An antibody Fv against the SET domain of Drosophila Trr

The starting design is an antibody Fv that sits across the strands and adjoining loops of the SET domain of Trr, a histone-lysine N-methyltransferase from Drosophila melanogaster. All structures and changes in binding described here are computed, not measured.

Target sequence: NNVYLARSKIQGLGLYAARDIEKHTMIIEYIGEVIRTEVSEIREKQYESKNRGIYMFRLDEDRVVDATLSGGLARYINHSCNPNCVTEIVEVDRDVRIIIFAKRKIYRGEELSYDYK

Starting design: VH: EVQLVQSGAEVKKPGSSVKVSCKASGGTFRYYIFSWVRQAPGQGLEWMGGINPSLDFPNYAQKFQGRVTITADESTSTAYMELSSLRSEDTAVYYCARTPSPVSRGLDSWGQGTLVTVSS VL: NFMLTQPHSVSESPGKTVTISCTRSSGSIRIYLVYWYQQRPGSAPTTVIYRNSKRASGVPDRFSGSIDSSSNSASLTISGLKTEDEADYYCQSYELFFGHLVFGGGTKLTVL

Folding the sequences together gives this model.
């Protein structure tokens, strides 16, 4: 297992490297439900009213991946303007997959981060 | 509209390196993923690697890991492939090719090819 | 890490229909999209089918692509064969891990 969940120095929980990870290695997939932007706005209001953490990844103008209720560990990766990870979006049949890769060598114990924009 | 224009043919000695360029026109360079595909005489197409220029994120086929370097220069809209420690088996036509979007893994445009001949 | 297997060659008469197969050794053909390329002797490849079944711009309607989940294979079908269709044809697919593209071995189409 390449990652573990722990308390972040930045915000809440964060995801950490469980071992050294070489540059350009695939780390984890960001899993969730693909929804339209309009649905995401409605759900965001609903999640806020329930005082629930919100985990969403914007694919494009029209689509968002909602990882709030059924997402994987990648949802806990925090933002950085100087990140050690990058995201790639890969088309598959009738869907997309979001893959997170090491931007540089990442040493065991480092917190993972990517630029949310 | 879309054109990928490659550098000219090269003759190289074993042990040397070659760097092939691929100048793209049509569209915004950083919105596409560029791949390098080679074809030895009488053989099929073989993917060598590719690069997402917006992320400066190259990816290489395991066969070429350690010998190939793929780079992109956004200011000149040019992708490069450098293959080192050349052998006679590296004699091939080298193609650059482009995806239609950053999410696609298919190729919609191909360069004209660059013949690299490795001989003593 | 997977392979795409194509027949080495196929032949058929002008006006007839030919089908070129492409079998994926692992991972689902339904999930990972298939692309088809035509290459005439001495020329760069050109794209004829993208995303399993979509024709590239300028490709005649007589070219079609399909997939079959039960055999984990894709097919390129060319109807109304013309002598200009004589070329090598390659299928291509991919995987999420490592982002690698994989080509089939290629099929030489001869129009007799």
């Amino acid at each position: 297992n390449n990652v573990y969940l722990a308390r972040s120095k930045i915000q809440g929980l964060g995801l950490y490297a469980a071992r050294d990870i070489e540059k350009h290695t695939m780390i984890i997939e960001y899993i969730g439900e693909v929804i339209r932007t309009e649905v995401s706005e409605i759900r965001e209001k609903q999640y806020e009213s329930k005082n629930r953490g919100i985990y969403m990844f914007r694919l494009d103008e029209d689509r968002v991946v909602d990882a709030t209720l059924s997402g994987g560990l990648a949802r806990y990766i925090n933002h950085s303007c100087n990140p050690n990870c990058v995201t790639e979006i890969v088309e598959v049949d009738r869907d997309v997959r979001i893959i997170i890769f090491a931007k540089r060598k990442i040493y065991r114990g480092e917190e993972l981060s990517y630029d949310y924009k | 509209e879309v054109q990928l224009v490659q550098s000219g043919a090269e003759v190289k000695k074993p042990g040397s390196s070659v760097k092939v360029s691929c100048k793209a026109s049509g569209g915004t360079f950083r919105y596409y993923i560029f791949s390098w595909v080679r074809q030895a005489p009488g053989q099929g197409l073989e993917w060598m690697g590719g690069i997402n220029p917006s992320l400066d994120f190259p990816n290489y086929a395991q066969k070429f890991q350690g010998r190939v370097t793929i780079t992109a220069d956004e200011s000149t809209s040019t992708a490069y492939m450098e293959l080192s420690s050349l052998r006679s088996e590296d004699t091939a036509v080298y193609y650059c090719a482009r995806t239609p979007s950053p999410v696609s893994r298919g190729l919609d445009s191909w360069g004209q090819g660059t013949l690299v001949t490795v001989s003593s | 890490n997977f392979m795409l297997t194509q027949p080495h060659s196929v032949s058929e008469s002008p006006g007839k229909t030919v089908t070129i197969s492409c079998t994926r050794s692992s991972g689902s053909i339904r999930i990972y999209l298939v692309y088809w390329y035509q290459q005439r002797p001495g020329s760069a490849p050109t794209t004829v089918i993208y995303r399993n079944s979509k024709r590239a711009s300028g490709v005649p309607d007589r070219f079609s692509g399909s997939i079959d989940s039960s055999s984990n294979s894709a097919s390129l079908t060319i109807s109304g064969l013309k002598t200009e269709d004589e070329a090598d044809y390659y299928c291509q697919s991919y995987e999420l891990f490592f982002g690698h593209l994989v080509f089939g071995g290629g099929t030489k189409l001869t129009v007799l």

Numbering is sequential along each chain. Binder residues are marked VH or VL, and unmarked residues belong to the target. The interface centres on the target's Glu88 to Asp93 stretch. VH Arg105 forms a salt bridge with Glu88, and VL Arg51 with Glu91, while VH Val103 and VL Ile31 pair their backbones with Glu91 and Asp93, respectively. This design is the first reference, and any design that improves on the reference replaces it.

Design 1 carries VL Leu96Asn, and predicted binding deteriorates sharply versus the reference. The leucine, in CDR-L3, rests against Val90, Arg97 and Ile99, whereas the variant cannot be placed reliably on the target. A small polar amide is probably a poor match for this largely nonpolar patch.

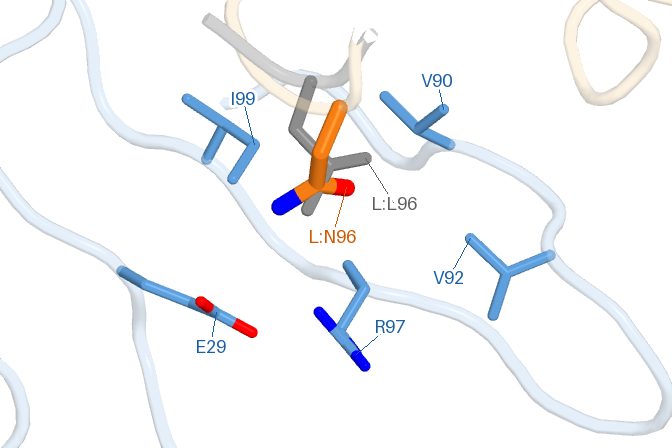
VL Leu96Asn overlaid on the reference pose, with the old side chain gray, the new one orange and target residues, including Val90, Arg97 and Ile99, blue. The close-ups each come from a single predicted structure, whose polar contacts are dashed; the text counts only contacts that most of the models share.

With VL Leu33Val and VL Tyr94Phe, the modelled interaction loses much of its strength. The CDR-L1 leucine lies against Glu91, Val92 and Asp93, and the CDR-L3 tyrosine covers Val90 and hydrogen-bonds to the Glu91 backbone. No dependable pose emerges afterwards. Valine's shorter reach or phenylalanine's missing hydroxyl could be responsible.

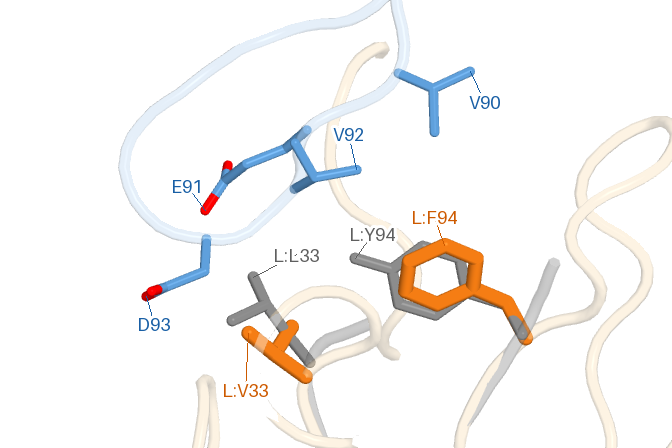
VL Leu33Val and VL Tyr94Phe overlaid on the reference pose beside Val90 to Asp93.

Next come VH Phe57His and VL Phe97Ile, and predicted affinity worsens greatly. In the reference, the CDR-H2 ring meets His24, Val86, Glu88 and Phe101, and the CDR-L3 ring meets Met26. The variant's placement is uncertain. A smaller, more polar ring and a branched aliphatic chain may each pack less well, but their effects cannot be separated.

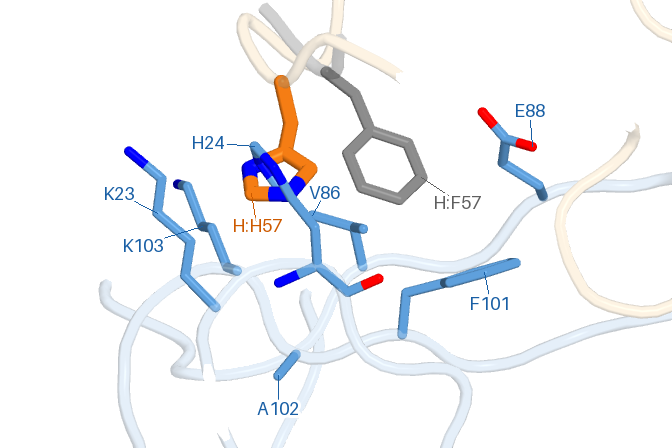
VH Phe57His overlaid on the reference pose near His24, Val86, Glu88 and Phe101.

Design 4 carries VH Pro102Leu, and predicted binding improves over the reference. The CDR-H3 proline only grazes Ile89, whereas leucine packs against Leu59. VH Tyr31 also gains contact with Leu59, Asp60 and Glu61, although some packing against His24, Glu88 and Asp93 is lost. A longer hydrophobic side chain and a freer backbone plausibly help VH reach this second stretch of the target. The edit is carried forward.

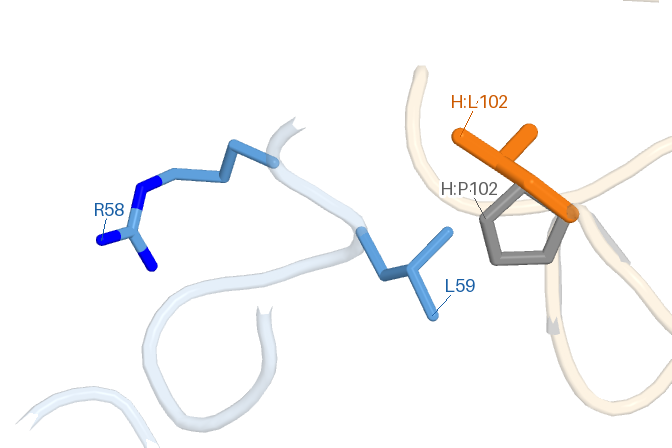
VH Pro102Leu near Arg58 and Leu59, with the earlier binder overlaid on the new pose.

The interaction made by the VL Ile31His and VL Leu96His variant is predicted to keep about the reference's strength. VL His31 retains the backbone bond to Asp93 and trades packing on Val92 for packing and further hydrogen bonding with Asp93. VL His96 keeps Ile99, leaves Val90 and Arg97 for Val92, and hydrogen-bonds to Glu29. These gains may be offset by losses, including the backbone bond from VH Val103 to Glu91. Neither edit is kept.

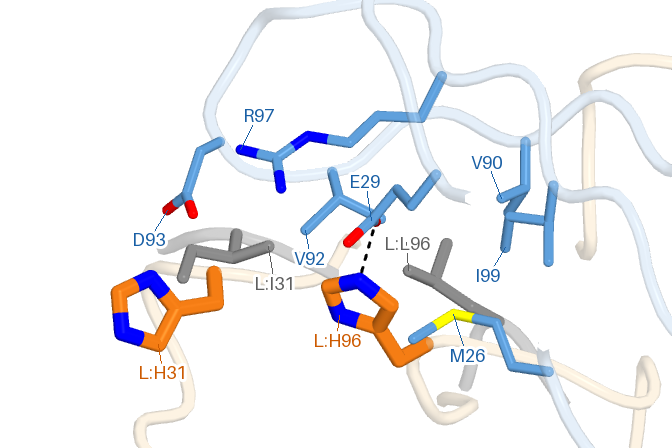
VL Ile31His and VL Leu96His with Glu29, Val92, Asp93 and Ile99.

VH Arg105Tyr and VL Phe97His follow, and computed affinity falls steeply. The CDR-H3 arginine pairs with Glu88, hydrogen-bonds to the Ile89 backbone and lies against Val90, while VL Phe97 has no persistent contact in this reference. The variant finds no convincing pose. Losing the positive charge is a plausible cause, though this pair does not isolate it.

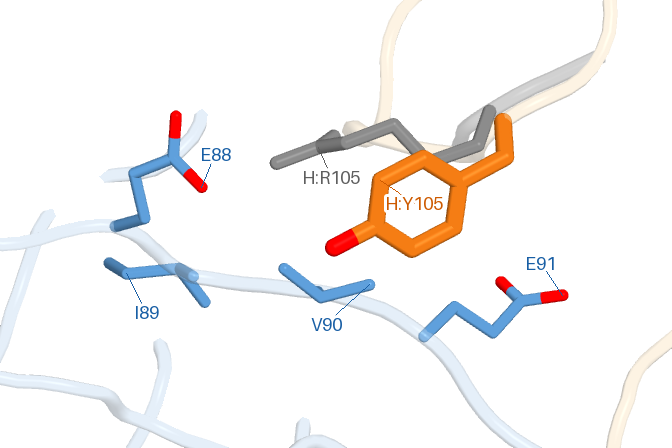
VH Arg105Tyr overlaid on the reference pose beside Glu88 to Glu91.

Design 7 carries VH Tyr31Gly, and predicted binding deteriorates versus the reference. The CDR-H1 tyrosine spans Leu59, Asp60 and Glu61, whereas glycine makes no lasting contact. VH Val103 also loses Leu59. The ring therefore seems to supply useful packing surface here.

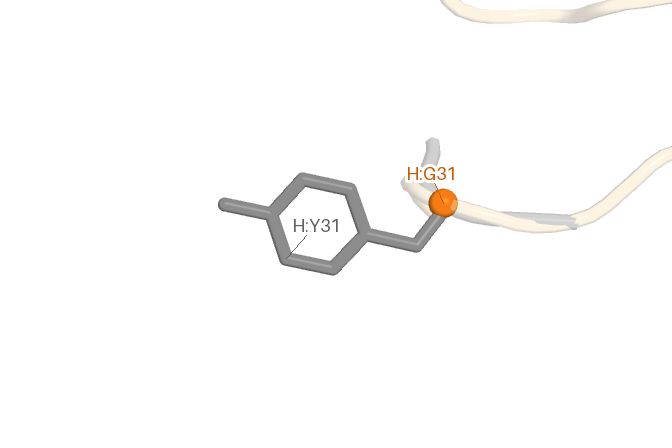
VH Tyr31Gly, with the earlier binder overlaid on the new pose and no target residue near enough to draw.

With VH Leu102Pro and VL Leu33Tyr, the modelled interaction is much weaker than the reference's. VL Tyr33 keeps the packing on Glu91 and Val92 and adds a hydrogen bond to the Arg94 backbone. The restored proline, however, gives up Leu59, and VH Tyr31 leaves the Leu59 to Glu61 stretch. This undoes the contacts gained in design 4 and suggests a cost from proline, without excluding one from tyrosine.

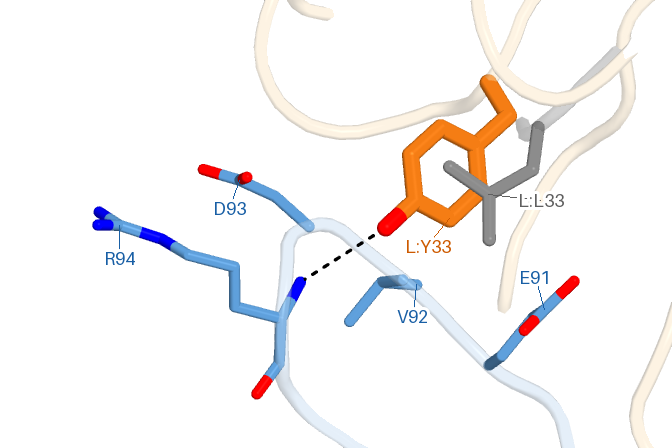
VL Leu33Tyr with Glu91, Val92, Asp93 and Arg94.

Design 9 combines VH Thr28Asn with VH Arg105Tyr, and expected affinity is far lower. The CDR-H1 threonine only brushes Glu61, and the variant has no reliable placement. Both designs containing VH Tyr105 fare similarly, which points towards the missing arginine and its hold on Glu88, Ile89 and Val90.

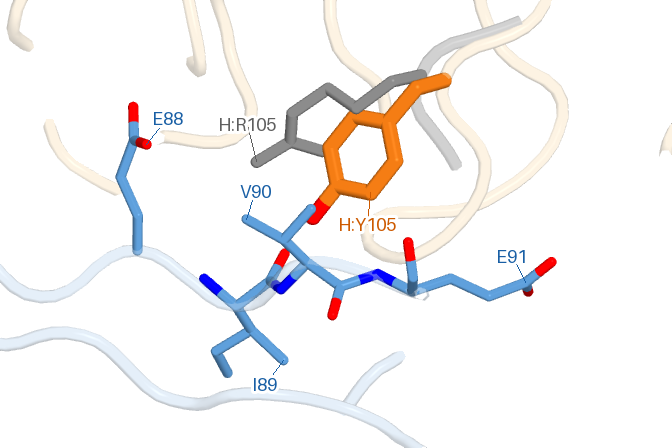
VH Arg105Tyr overlaid on the reference pose near Glu88, Ile89, Val90 and Glu91.

Design 10 carries VL Leu33Gly, and predicted binding deteriorates sharply. Glycine removes the side chain that covers Glu91 and Val92, and no trustworthy pose remains. The position appears to need bulk, whether for packing or for holding CDR-L1 in shape.

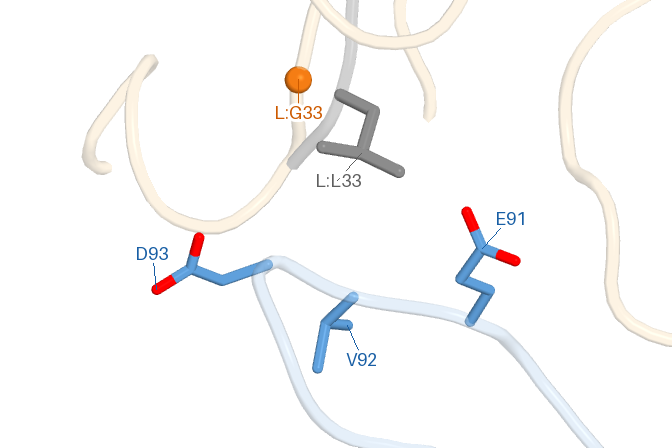
VL Leu33Gly overlaid on the reference pose beside Glu91, Val92 and Asp93.

The interaction made by the VH Asp56Pro and VL Arg51Gln variant loses much of its predicted strength. Each edit removes a salt bridge partner: the CDR-H2 aspartate pairs with Lys103, and the CDR-L2 arginine with Glu91. The new contacts are uncertain. Either lost charge could matter, as could proline's constraint on the backbone.

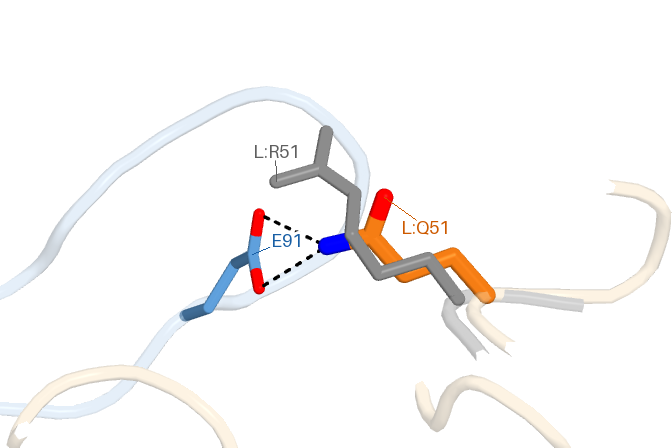
VL Arg51Gln with Glu91.

VH Arg105Ala is tried alone, and predicted affinity worsens greatly. The variant cannot be positioned with confidence, and a methyl group cannot reproduce arginine's bonds to Glu88 and the Ile89 backbone. This isolates the arginine's importance, although charge, hydrogen bonding and packing on Val90 may all contribute.

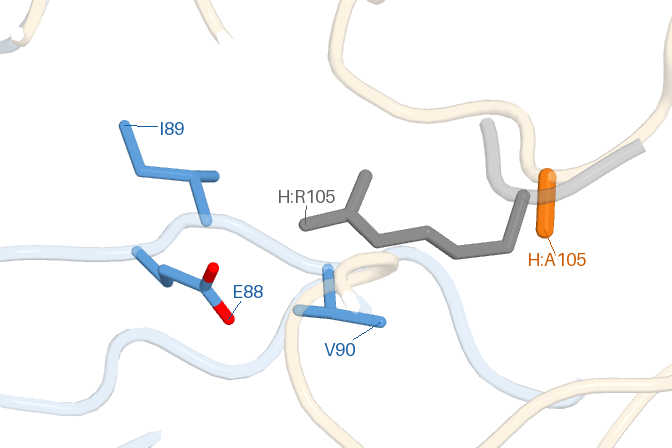
VH Arg105Ala overlaid on the reference pose beside Glu88, Ile89 and Val90.

Design 13 carries VH Val103Ala and VL Leu33Tyr, and predicted binding improves over the reference. The CDR-H3 alanine keeps Ile89 and the backbone bond to Glu91, but sheds valine's packing on Leu59 and Glu91. The tyrosine covers Glu91 without Val92. Elsewhere, VH Thr28 gains a backbone hydrogen bond to Glu61 and VH Tyr31 shifts from Leu59 to Arg58, while VH Asn59 loses its bond to Glu88 and VL Ile31 leaves Val92. The smaller alanine may let the loops settle differently, but neither edit can be credited alone. Both are carried forward.

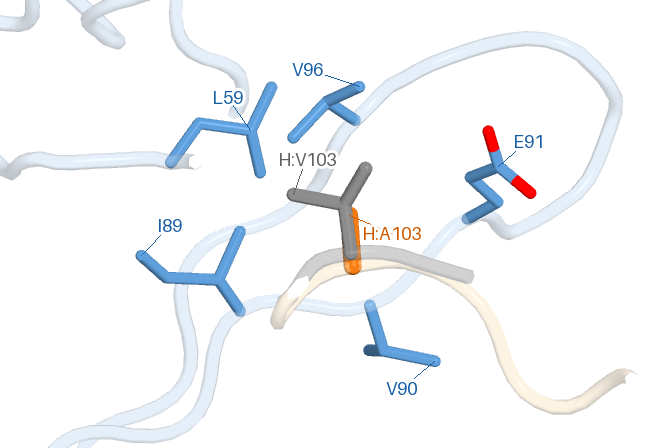
VH Val103Ala with Leu59, Ile89, Val90, Glu91 and Val96.

With VH Leu55Glu and VL Ser53Asn, the modelled interaction roughly keeps its strength. The CDR-H2 glutamate retains leucine's contact with Val86 and adds packing and a hydrogen bond to Thr87, while the CDR-L2 position has no stable contact before or after. The backbone bond from VH Thr28 to Glu61 disappears, perhaps cancelling the gain. The reference stands.

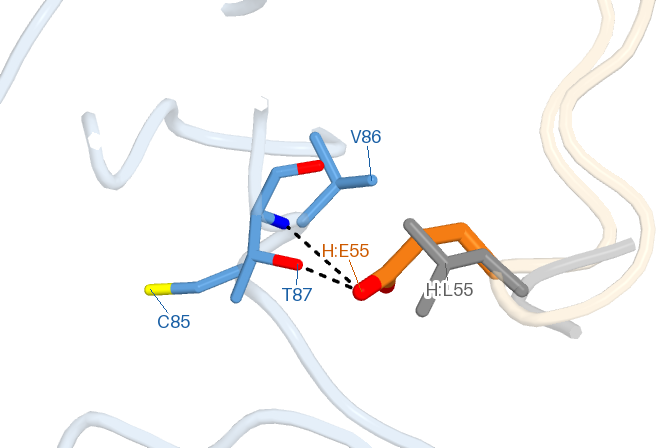
VH Leu55Glu with Cys85, Val86 and Thr87.

VH Leu55Glu is then tried alone, and predicted affinity is about maintained. The same Thr87 contacts form and the same Glu61 bond is lost, suggesting that VL Ser53Asn contributes little to the preceding design. The glutamate is not retained.

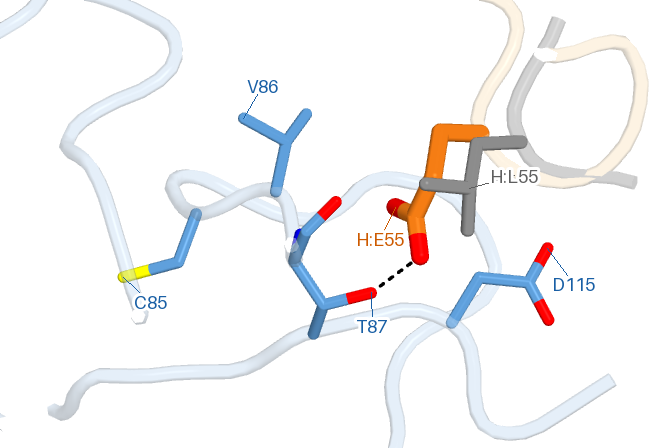
VH Leu55Glu with Cys85, Val86, Thr87 and Asp115.

Design 16 carries VH Gly27His, and predicted binding holds roughly steady. The CDR-H1 glycine scarcely reaches Glu61, and histidine finds no consistent partner. VH Thr28 loses its backbone bond to Glu61 and VL Phe97 leaves His24, apparently at little cost. The reference is unchanged.

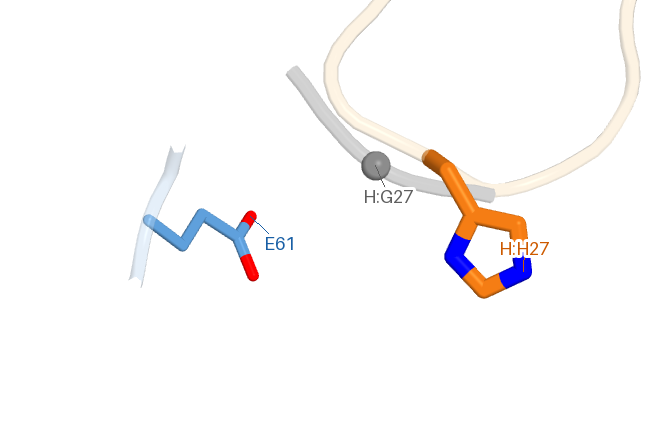
VH Gly27His with Glu61.

The interaction made by the VH Leu55Phe variant keeps about the same predicted strength. The ring retains Val86 and extends to Thr87, while VL Phe97 moves from His24 to Met26. Since aliphatic, acidic and aromatic side chains fare alike, this position seems permissive. The edit is not kept.

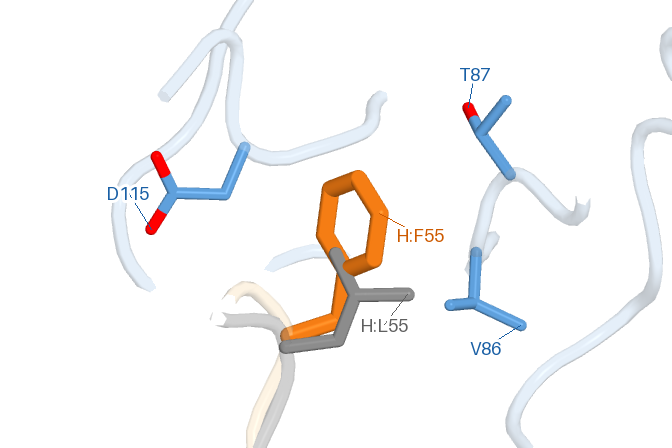
VH Leu55Phe with Val86, Thr87 and Asp115.

The best design overall is design 13, which differs from the start by VH Pro102Leu, VH Val103Ala and VL Leu33Tyr. Its predicted binding is far better than the start's, with moderate confidence in the modelled interface.

Final design: VH: EVQLVQSGAEVKKPGSSVKVSCKASGGTFRYYIFSWVRQAPGQGLEWMGGINPSLDFPNYAQKFQGRVTITADESTSTAYMELSSLRSEDTAVYYCARTPSLASRGLDSWGQGTLVTVSS VL: NFMLTQPHSVSESPGKTVTISCTRSSGSIRIYYVYWYQQRPGSAPTTVIYRNSKRASGVPDRFSGSIDSSSNSASLTISGLKTEDEADYYCQSYELFFGHLVFGGGTKLTVL

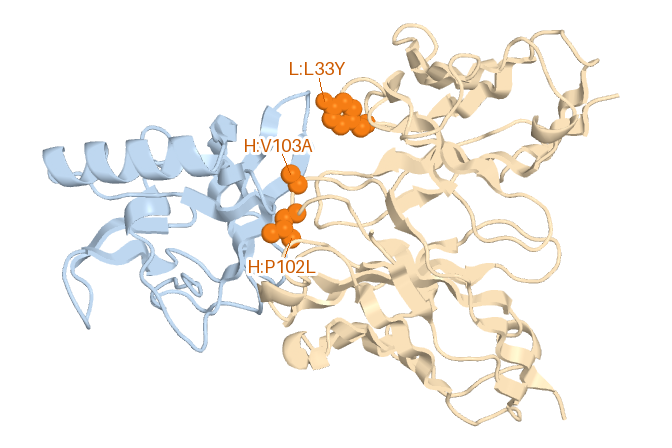
The final complex, with the target pale blue, the binder pale orange and VH Leu102, VH Ala103 and VL Tyr33 as orange spheres.

The predictions favor a binder that meets the target's Glu88 to Asp93 stretch with positive charge and backbone hydrogen bonds. VH Arg105 and VL Arg51 pair with the glutamates, VH Ala103 and VL Ile31 provide backbone pairing, and VL Tyr94 covers Val90 while bonding to the Glu91 backbone. A small residue at VH 103 does well alongside VL Tyr33. Reaching Arg58 to Glu61 is also favored, through leucine at VH 102 and a broad ring at VH 31. Beside Ile99, VL 96 suits leucine, with histidine tolerated in the company of VL His31. VH 55 and VH 27 leave room for variation.

The predictions disfavor removing VH Arg105, placing glycine at VL 33 or VH 31, asparagine at VL 96, or proline at VH 102. VH Asp56, VH Phe57, VL Arg51 and VL Tyr94 are also prudent to preserve, although the evidence for each comes only from paired edits.